Engineer: The target is thioredoxin from Pseudomonadota: MSDTTVPRFFEQFPMRRVRETVLDAVLAEPDDGLSILFLWGRDCPNCDIAKGALLLARERFQWSRVRWLHDNVYEDPAMATRFGLHGIPAFFVFCGTRKLGRITSWPSAEAFAQAIEGQLAALAPAQG

The starting minibinder is: QEELSLEEFERLFRFFFYKFRQKLRRMRGADDDDIRRDFRRLLREFFYALSRAVSRDDAKDFLEFFAEFIDDERMRRIFLEALRDFLQQ

In silico complex, binder last:
């Protein structure tokens, strides 16, 4: 049986696919902003709701200091094991290799945006 | 000229997304004409709700974006055909 094709969402909201085996290396790359790891899978209505909200308001969610990463945890169970996932979608926020927090499920587009923007505001000031 | 807030758009999207999924499940095994008819009914509801808040052009754009979340190629084709026919009325 063929692997599940990647949803068209990622053509319009590009994210870097990162499997668990390389996650530490990717997070260790030089980066002065945040990384958000979007964990999803098929047959997940709340994942589809999150994708819809991200597309509808992509101008707000494509922050210049945020690197979007993603992984399909049904095709990479090690990622679900690593983070002790009990459900999807899940979003993990990193500064470098340091995990700042997680957002489980999809609370709302505004609540999600405010949480990330709060973390961005806590980073070192942008160069003037 | 009124704009919906992000929260208002998301609420509409959630409502119609779940309604669409329910209809899709109920239409498993139906032929294309029956599916098209049910999609036209759903589109009428969608468009009516959107037209209370945004322009006709914005409502059209939103409905075209909604097709992006239909992973099944057959269903997406039928949805887009129904949308085109609906907008030509």
């Amino acid at each position: 049986m063929s692997d599940t094709t990647v949803p068209r969402f990622f053509e319009q909201f590009p994210m870097r696919r990162v499997r668990e085996t390389v996650l530490d290396a990717v997070l260790a790359e030089p980066d002065d902003g945040l990384s958000i790891l979007f964990l999803w899978g098929r047959d997940c209505p709340n994942c589809d709701i999150a994708k819809g909200a991200l597309l509808l308001a992509r101008e707000r969610f494509q922050w210049s200091r945020v690197r979007w990463l993603h992984d399909n945890v049904y095709e990479d169970p090690a990622m679900a094991t690593r983070f002790g996932l009990h459900g999807i979608p899940a979003f993990f926020v990193f500064c470098g290799t340091r995990k700042l927090g997680r957002i489980t499920s999809w609370p709302s587009a505004e609540a999600f945006a405010q949480a990330i923007e709060g973390q961005l505001a806590a980073l070192a000031p942008a160069q003037g | 000229q009124e704009e919906l807030s992000l929260e208002e758009f998301e609420r509409l999207f959630r409502f119609f997304f779940y309604k669409f999924r329910q209809k899709l499940r109920r239409m498993r095994g139906a032929d294309d004409d029956d599916i098209r008819r049910d999609f036209r009914r759903l589109l009428r509801e969608f468009f009516y709700a959107l037209s209370r808040a945004v322009s006709r052009d914005d409502a059209k754009d939103f409905l075209e974006f909604f097709a992006e979340f239909i992973d099944d190629e057959r269903m997406r084709r039928i949805f887009l055909e129904a949308l085109r026919d609906f907008l030509q009325q």

Analyst: All structures and outcomes here are computed, not measured, with each effect inferred by comparing predicted interfaces.

Engineer: The first round is F13W+D61A. Binder Phe13 rests against target Ile49, Gly52 and Leu56, while Asp61 has no stable contact. True or false: the pair strengthens predicted binding.

Analyst: True, predicted binding improves, and this becomes the reference, the design to beat. Trp13 keeps those contacts, adds target Ala53 and hydrogen-bonds to the Ile49 backbone. Ala61 grazes target Gln12. A larger ring with an NH donor plausibly suits this nonpolar patch, though either mutation could contribute.

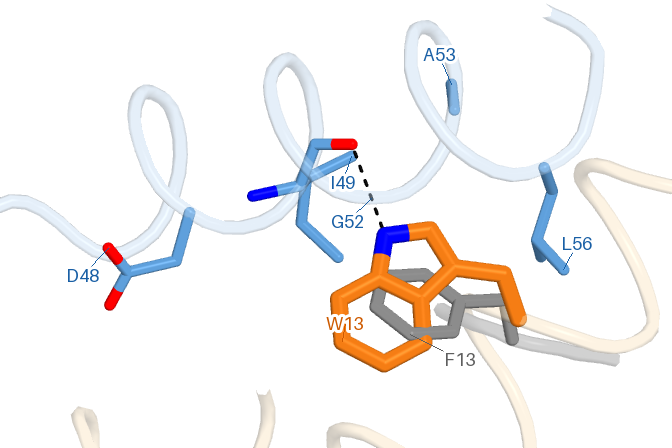
F13W near target Ile49, Gly52, Ala53 and Leu56, with the old side chain gray, the new one orange and target residues blue. Here and below, any dashes link polar atoms that lie close in one sampled model; the text counts only contacts that most of the models share.

Engineer: Binder Glu10 touches target Ser108 and Ala109, hydrogen-bonding to Trp106 and the Ala109 backbone. Phe62 covers target Gly52, Leu55 and Leu56. Does E10L+F62M do anything to modelled binding?

Analyst: Yes, it weakens it greatly, and the binder can no longer be placed reliably. Leucine cannot make glutamate's side-chain hydrogen bonds and methionine lacks the flat ring, so either may be responsible.

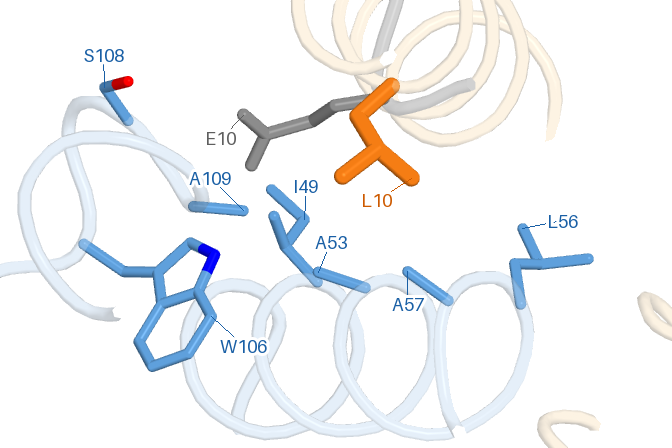
E10L beside target Trp106, Ser108 and Ala109.

Engineer: Binder Glu64 has no lasting target contact. Statement: E64D would impair predicted recognition. True?

Analyst: Not true; predicted recognition stays about steady, and the reference stands. Asp64 just brushes target Arg8 and binder Phe65 gains target Lys51, apparently too little to matter.

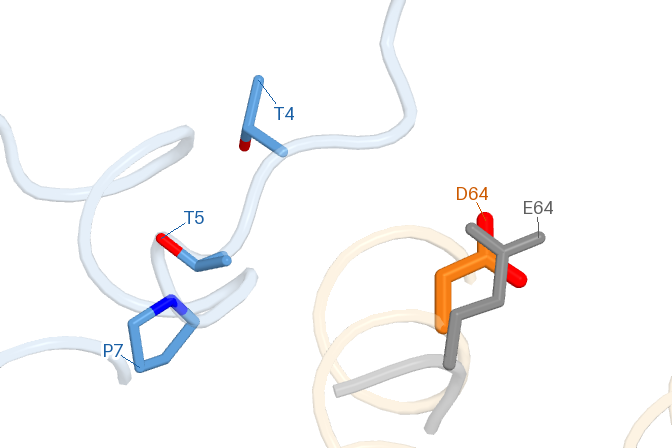
E64D near target Thr4, Thr5 and Pro7.

Engineer: Binder Arg14 lies against target Ile49, and binder Asp58 forms a salt bridge with target Arg58. Is R14H+D58S predicted to be a poorer binder than the reference?

Analyst: Yes, a far poorer one. His14 still meets Ile49 and binder Phe65 gains target Lys51, but Ser58 hardly reaches Arg58. The lost charge pair is the likelier cause, although histidine may share the blame.

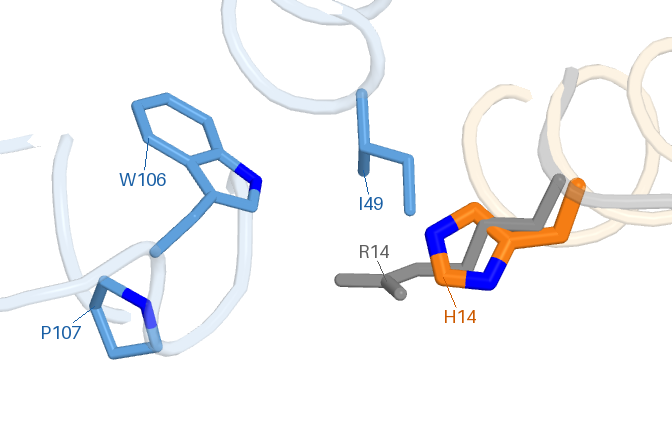
R14H with target Ile49, Trp106 and Pro107.

Engineer: Next is E64F+E68D. Binder Glu64 has no regular partner, while Glu68 touches target Pro7 and Arg8 and hydrogen-bonds to the Arg8 backbone. Claim: this variant is predicted to bind better. Agree or disagree?

Analyst: Agree, and it becomes the reference. Asp68 stays against Arg8 and hydrogen-bonds to the backbone of target Phe9, while Phe64 skims target Gln12. Binder Phe9 gains target Leu56, and Phe65 gains target Lys51 and Gly52. The shorter acid may let the helix sit closer, but its effect isn't isolated.

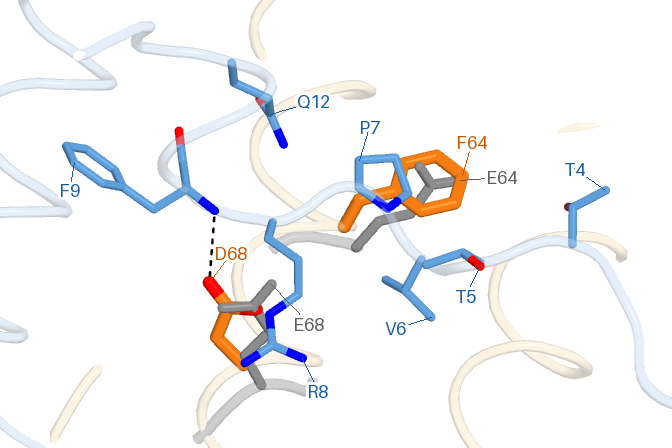
E64F+E68D near target Pro7, Arg8, Phe9 and Gln12.

Engineer: Binder Glu10 bonds to target Trp106 and Ala109, and Phe17 lies across target Pro45, Asp48 and Ile49. Does E10D+F17I show enhanced predicted affinity?

Analyst: No, it is sharply diminished, with no dependable binding arrangement. Aspartate keeps the charge but may be too short, and isoleucine offers less surface than the ring.

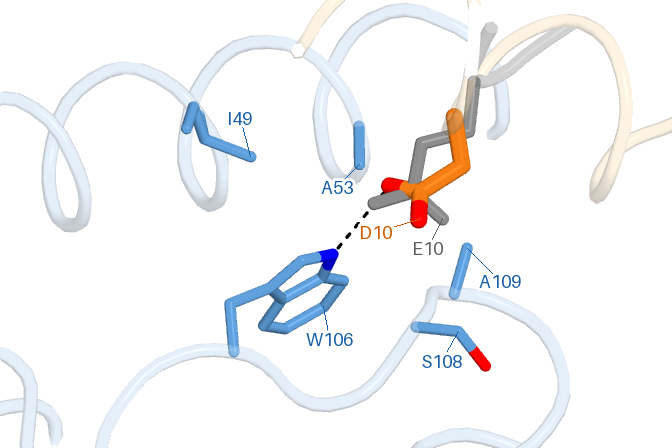
E10D near target Trp106, Ser108 and Ala109.

Engineer: Binder Phe69 leans on target Asp48, and Leu80 makes no consistent contact. True or false: F69Y+L80E strengthens modelled binding.

Analyst: False; modelled binding gets much weaker, even though Tyr69 keeps Asp48 and Glu80 forms a salt bridge with target Arg8. The contacts don't explain it. Perhaps a charge replacing leucine disturbs the binder's own packing.

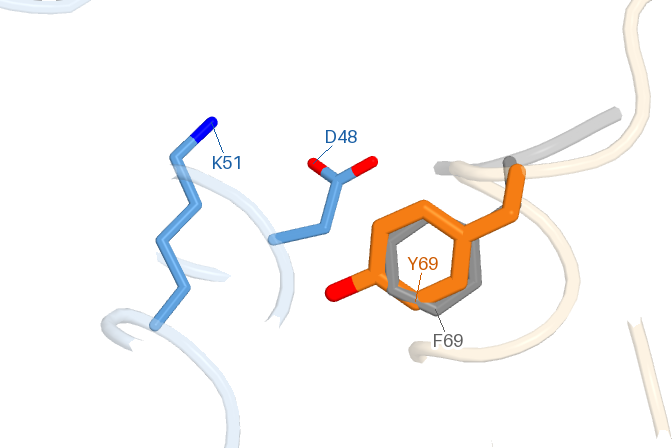
F69Y beside target Asp48 and Lys51.

Engineer: Does E10Y+D68S do anything to predicted binding? Binder Glu10 bonds to target Trp106 and Ala109, while Asp68 touches target Arg8 and bonds to the target's Phe9 backbone.

Analyst: Yes, it weakens it severely. Tyr10 touches target Ile49, Ala53, Trp106 and Ala109 without hydrogen-bonding, and Ser68 only grazes target Val6 and Pro7. The binder shifts, and its Ala61 loses a backbone bond to target Gln12. Nonpolar contact seems a poor substitute for the two polar anchors.

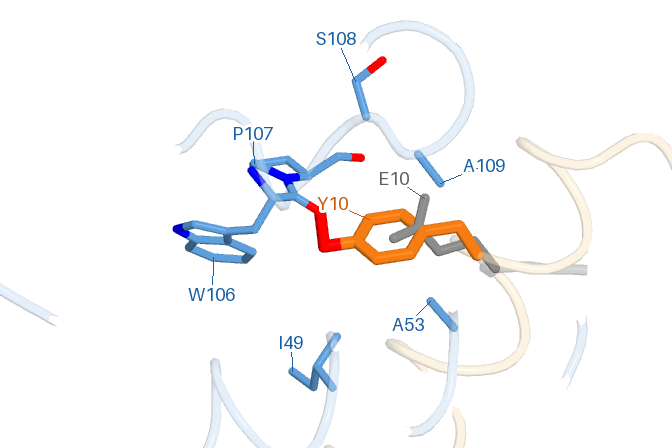
E10Y with target Ile49, Ala53, Trp106 and Ala109.

Engineer: Binder Phe62 covers target Gly52, Leu55 and Leu56. Statement: F62S would impair predicted recognition. True?

Analyst: True, predicted recognition suffers. Ser62 retains only a faint touch on Leu56. Glycine has no side chain, so this patch probably needs a broad ring to fill it.

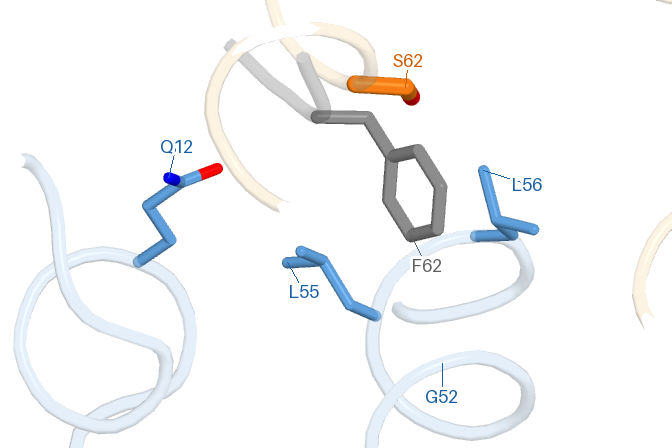
F62S facing target Gly52, Leu55 and Leu56.

Engineer: F62L+E81D changes that same ring, along with binder Glu81, which has no stable contact. Is it a poorer binder in the predictions?

Analyst: Yes, poorer. Neither new residue holds a target contact. Binder Leu50 loses target Leu56, Ala61 loses its bond to target Gln12, and binder Arg76 comes near the similarly charged target Arg8. Being hydrophobic may not be enough at position 62.

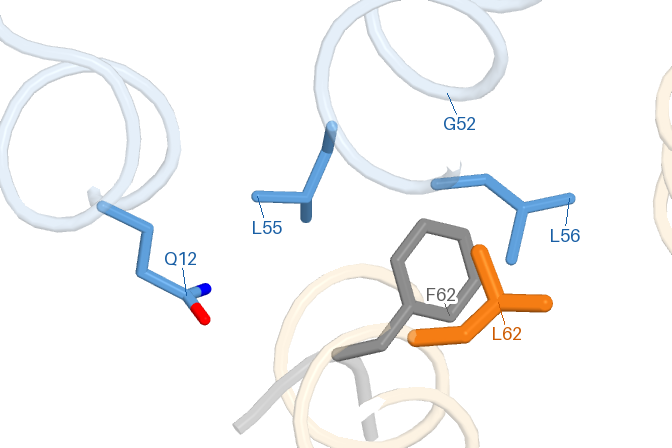
F62L facing target Gly52, Leu55 and Leu56.

Engineer: Binder Phe17 spans target Pro45, Asp48 and Ile49, and Phe62 spans Gly52, Leu55 and Leu56. Claim: F17I+F62M is predicted to beat the reference. Agree or disagree?

Analyst: Disagree; it is predicted to bind far worse. Ile17 keeps its partners, but Met62 keeps only Gly52. Binder Trp13 switches its hydrogen bond from Ile49 to the Asp48 backbone, and binder Leu6 and Leu50 lose target Glu110 and Leu56, respectively. Removing both rings probably loosens the fit, despite a new salt bridge from binder Arg21 to target Asp43.

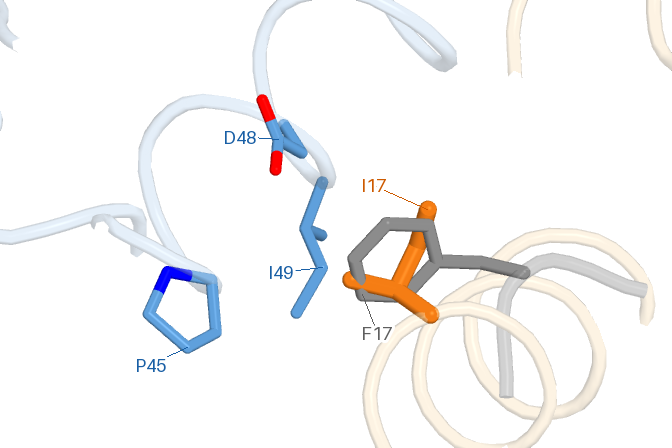
F17I against target Pro45, Asp48 and Ile49.

Engineer: Binder Arg14 contacts target Ile49, and Phe64 skims target Gln12. Does R14I+F64D show enhanced predicted affinity?

Analyst: Yes, enhanced, making it the new reference. Ile14 stays on Ile49, a natural nonpolar match, and Asp64 forms a salt bridge with target Arg8. Aspartate here was neutral earlier, so any benefit may depend on its surroundings, which now include binder Asp68. The gain could also come from Ile14.

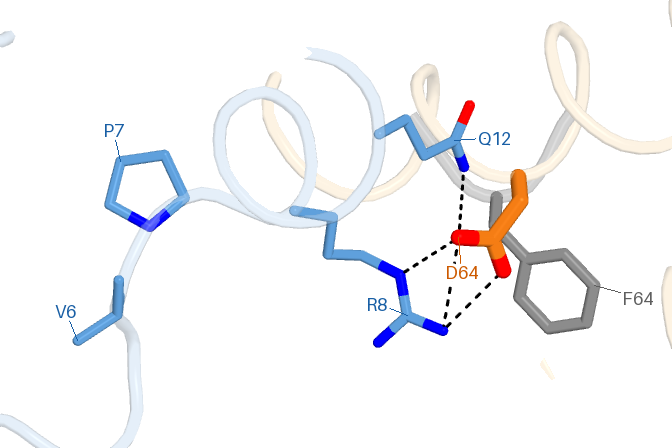
F64D near target Pro7, Arg8 and Gln12.

Engineer: Binder Leu6 nestles against target Phe61, Ala109 and Glu110, while Ala67 brushes target Arg8. True or false: L6K+A67T strengthens predicted binding.

Analyst: False; predicted binding gets weaker. Thr67 meets Arg8 more fully and binder Trp13 picks up target Leu56, but Lys6 abandons leucine's contacts and sits near target Arg60. Lost packing and repulsion between positive charges are the likely costs.

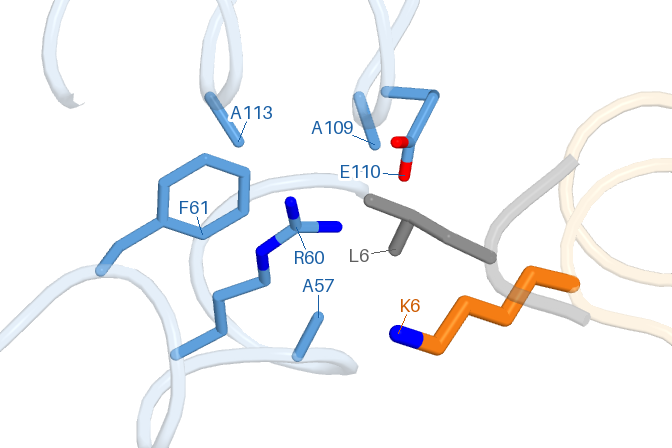
L6K near target Arg60, Phe61, Ala109 and Glu110.

Engineer: Binder Glu10 still engages target Trp106, Ser108 and Ala109, and Phe65 contacts target Phe9, Lys51, Gly52 and Leu55. Does E10D+F65M do anything to modelled binding?

Analyst: Yes, it weakens it greatly. Met65 retains the ring's partners, but Asp10 holds only Ala109, losing Ser108 and the Trp106 bond. Binder Ile14 also leaves target Ile49. This suggests glutamate's length matters, though methionine isn't cleared.

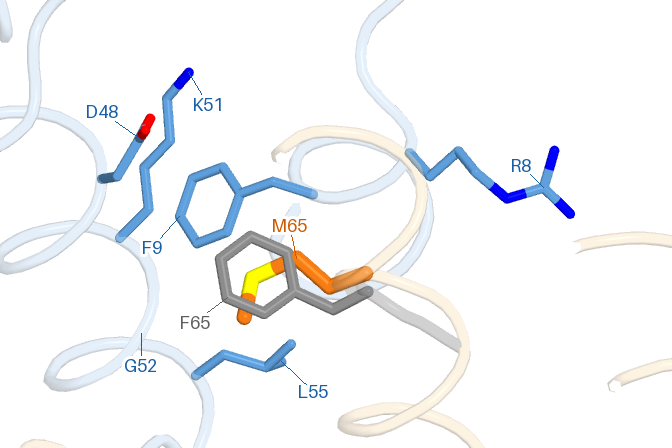
F65M among target Phe9, Lys51, Gly52 and Leu55.

Engineer: Binder Phe69 leans on target Asp48. Statement: F69S would impair predicted recognition. True?

Analyst: True, predicted recognition is impaired. Ser69 only grazes target Arg42 and Asp48. Although binder Trp13 picks up target Leu56, Asp68 loses target Pro7 and its bond to target Phe9. The ring may help hold its neighbor in place.

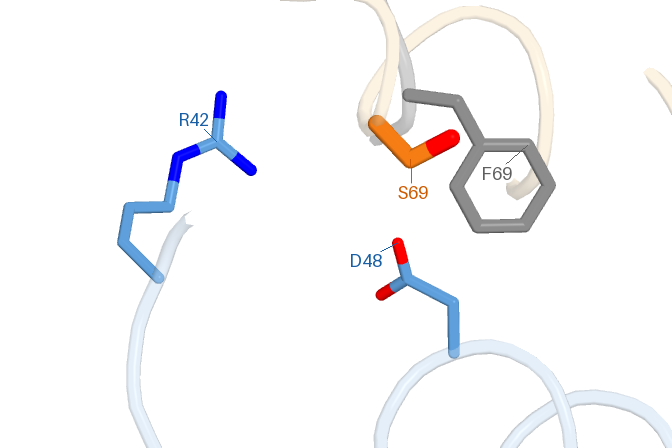
F69S near target Arg42 and Asp48.

Engineer: Binder Tyr18 touches target Ile49, and the backbone of binder Ala61 bonds to target Gln12. Is Y18F+A61R predicted to be a poorer binder?

Analyst: No, a roughly equivalent one, so the reference stays. Both contacts survive, probably because neither needs the original side chain's exact form. Arg61 approaches target Arg58 without an evident net penalty.

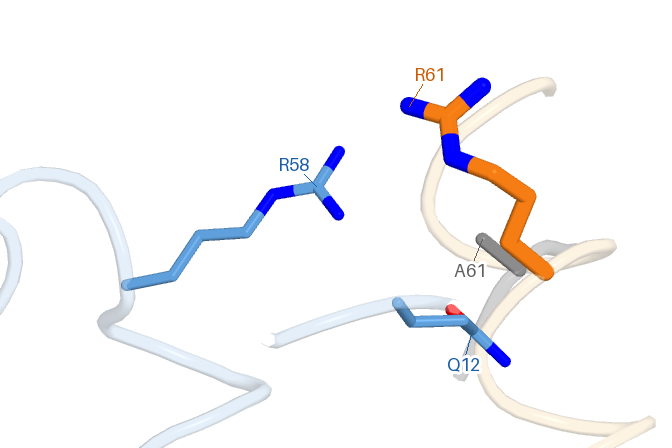
A61R beside target Gln12 and Arg58.

Engineer: Binder Leu50 lightly touches target Leu56, and Phe69 rests on target Asp48. Claim: L50F+F69A binds better in the predictions. Agree or disagree?

Analyst: Disagree; it is predicted to bind much worse. Phe50 adds no contact, Ala69 scarcely reaches Asp48, and binder Asp68 again loses its bond to target Phe9. That echoes F69S, and crowding from Phe50 may add to the damage.

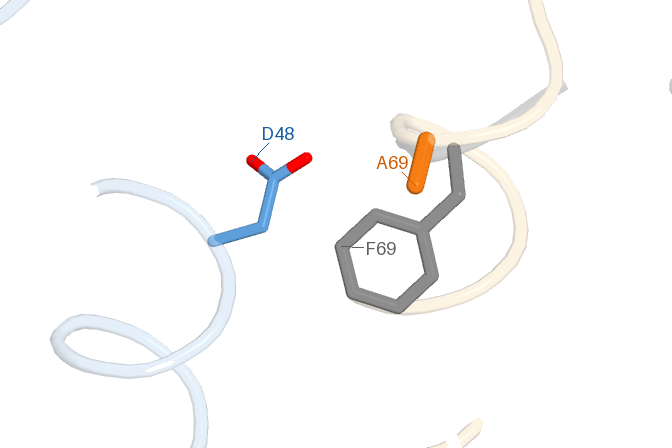
F69A beside target Asp48.

Engineer: Binder Phe9 sits against target Leu56. Does F9R show enhanced predicted affinity over the reference?

Analyst: Yes, enhanced, and it is kept. Arg9 hydrogen-bonds to the Leu56 backbone and forms a salt bridge with target Glu59, while binder Trp13 picks up contact with Leu56. Arginine's long, charged side chain seems to suit the polar rim of this patch.

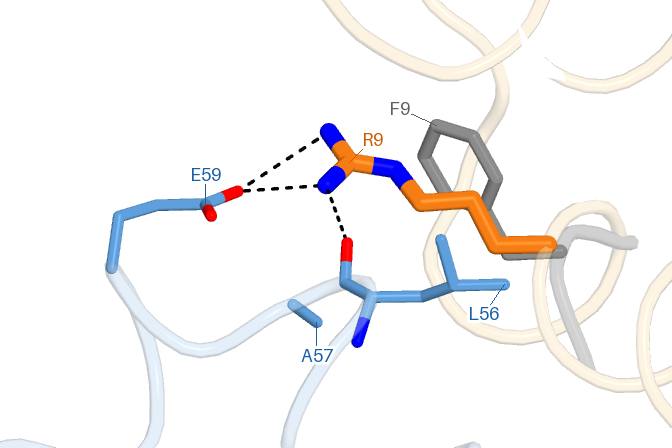
F9R with target Leu56, Ala57 and Glu59.

Engineer: Which design comes out best overall?

Analyst: That one, carrying F9R+F13W+R14I+D61A+E64D+E68D. It is predicted to bind far better than the start, with a confidently modelled interface. Its sequence is: QEELSLEERERLWIFFFYKFRQKLRRMRGADDDDIRRDFRRLLREFFYALSRAVSRDDAKAFLDFFADFIDDERMRRIFLEALRDFLQQ

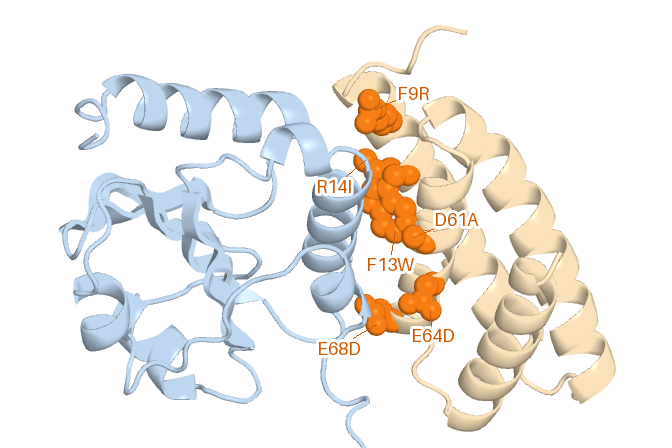
The final complex, with the target pale blue, the binder pale orange and side chains that differ from the start as orange spheres.

Engineer: What does this target want from a binder?

Analyst: The predictions favor aromatic rings along the target helix from Pro45 to Leu56: binder Trp13, Phe17, Phe62, Phe65 and Phe69. Single mutations support Phe62 and Phe69, while evidence for the others comes from pairs. Nonpolar Leu6 and Ile14 fit alongside.

Around that center, they favor well-placed polar groups. Binder Glu10 reaches target Trp106 and Ala109, Arg9 pairs with target Glu59, Asp58 with target Arg58, and Asp64 with target Arg8, while Asp68 bonds to the nearby target backbone. Binder positions 18 and 61 look more tolerant.

They argue against shrinking the rings at 62 and 69. With less certainty, since these were paired mutations, they also disfavor replacing Glu10 even with aspartate, removing the charge at 58, and putting lysine at 6 or glutamate at 80.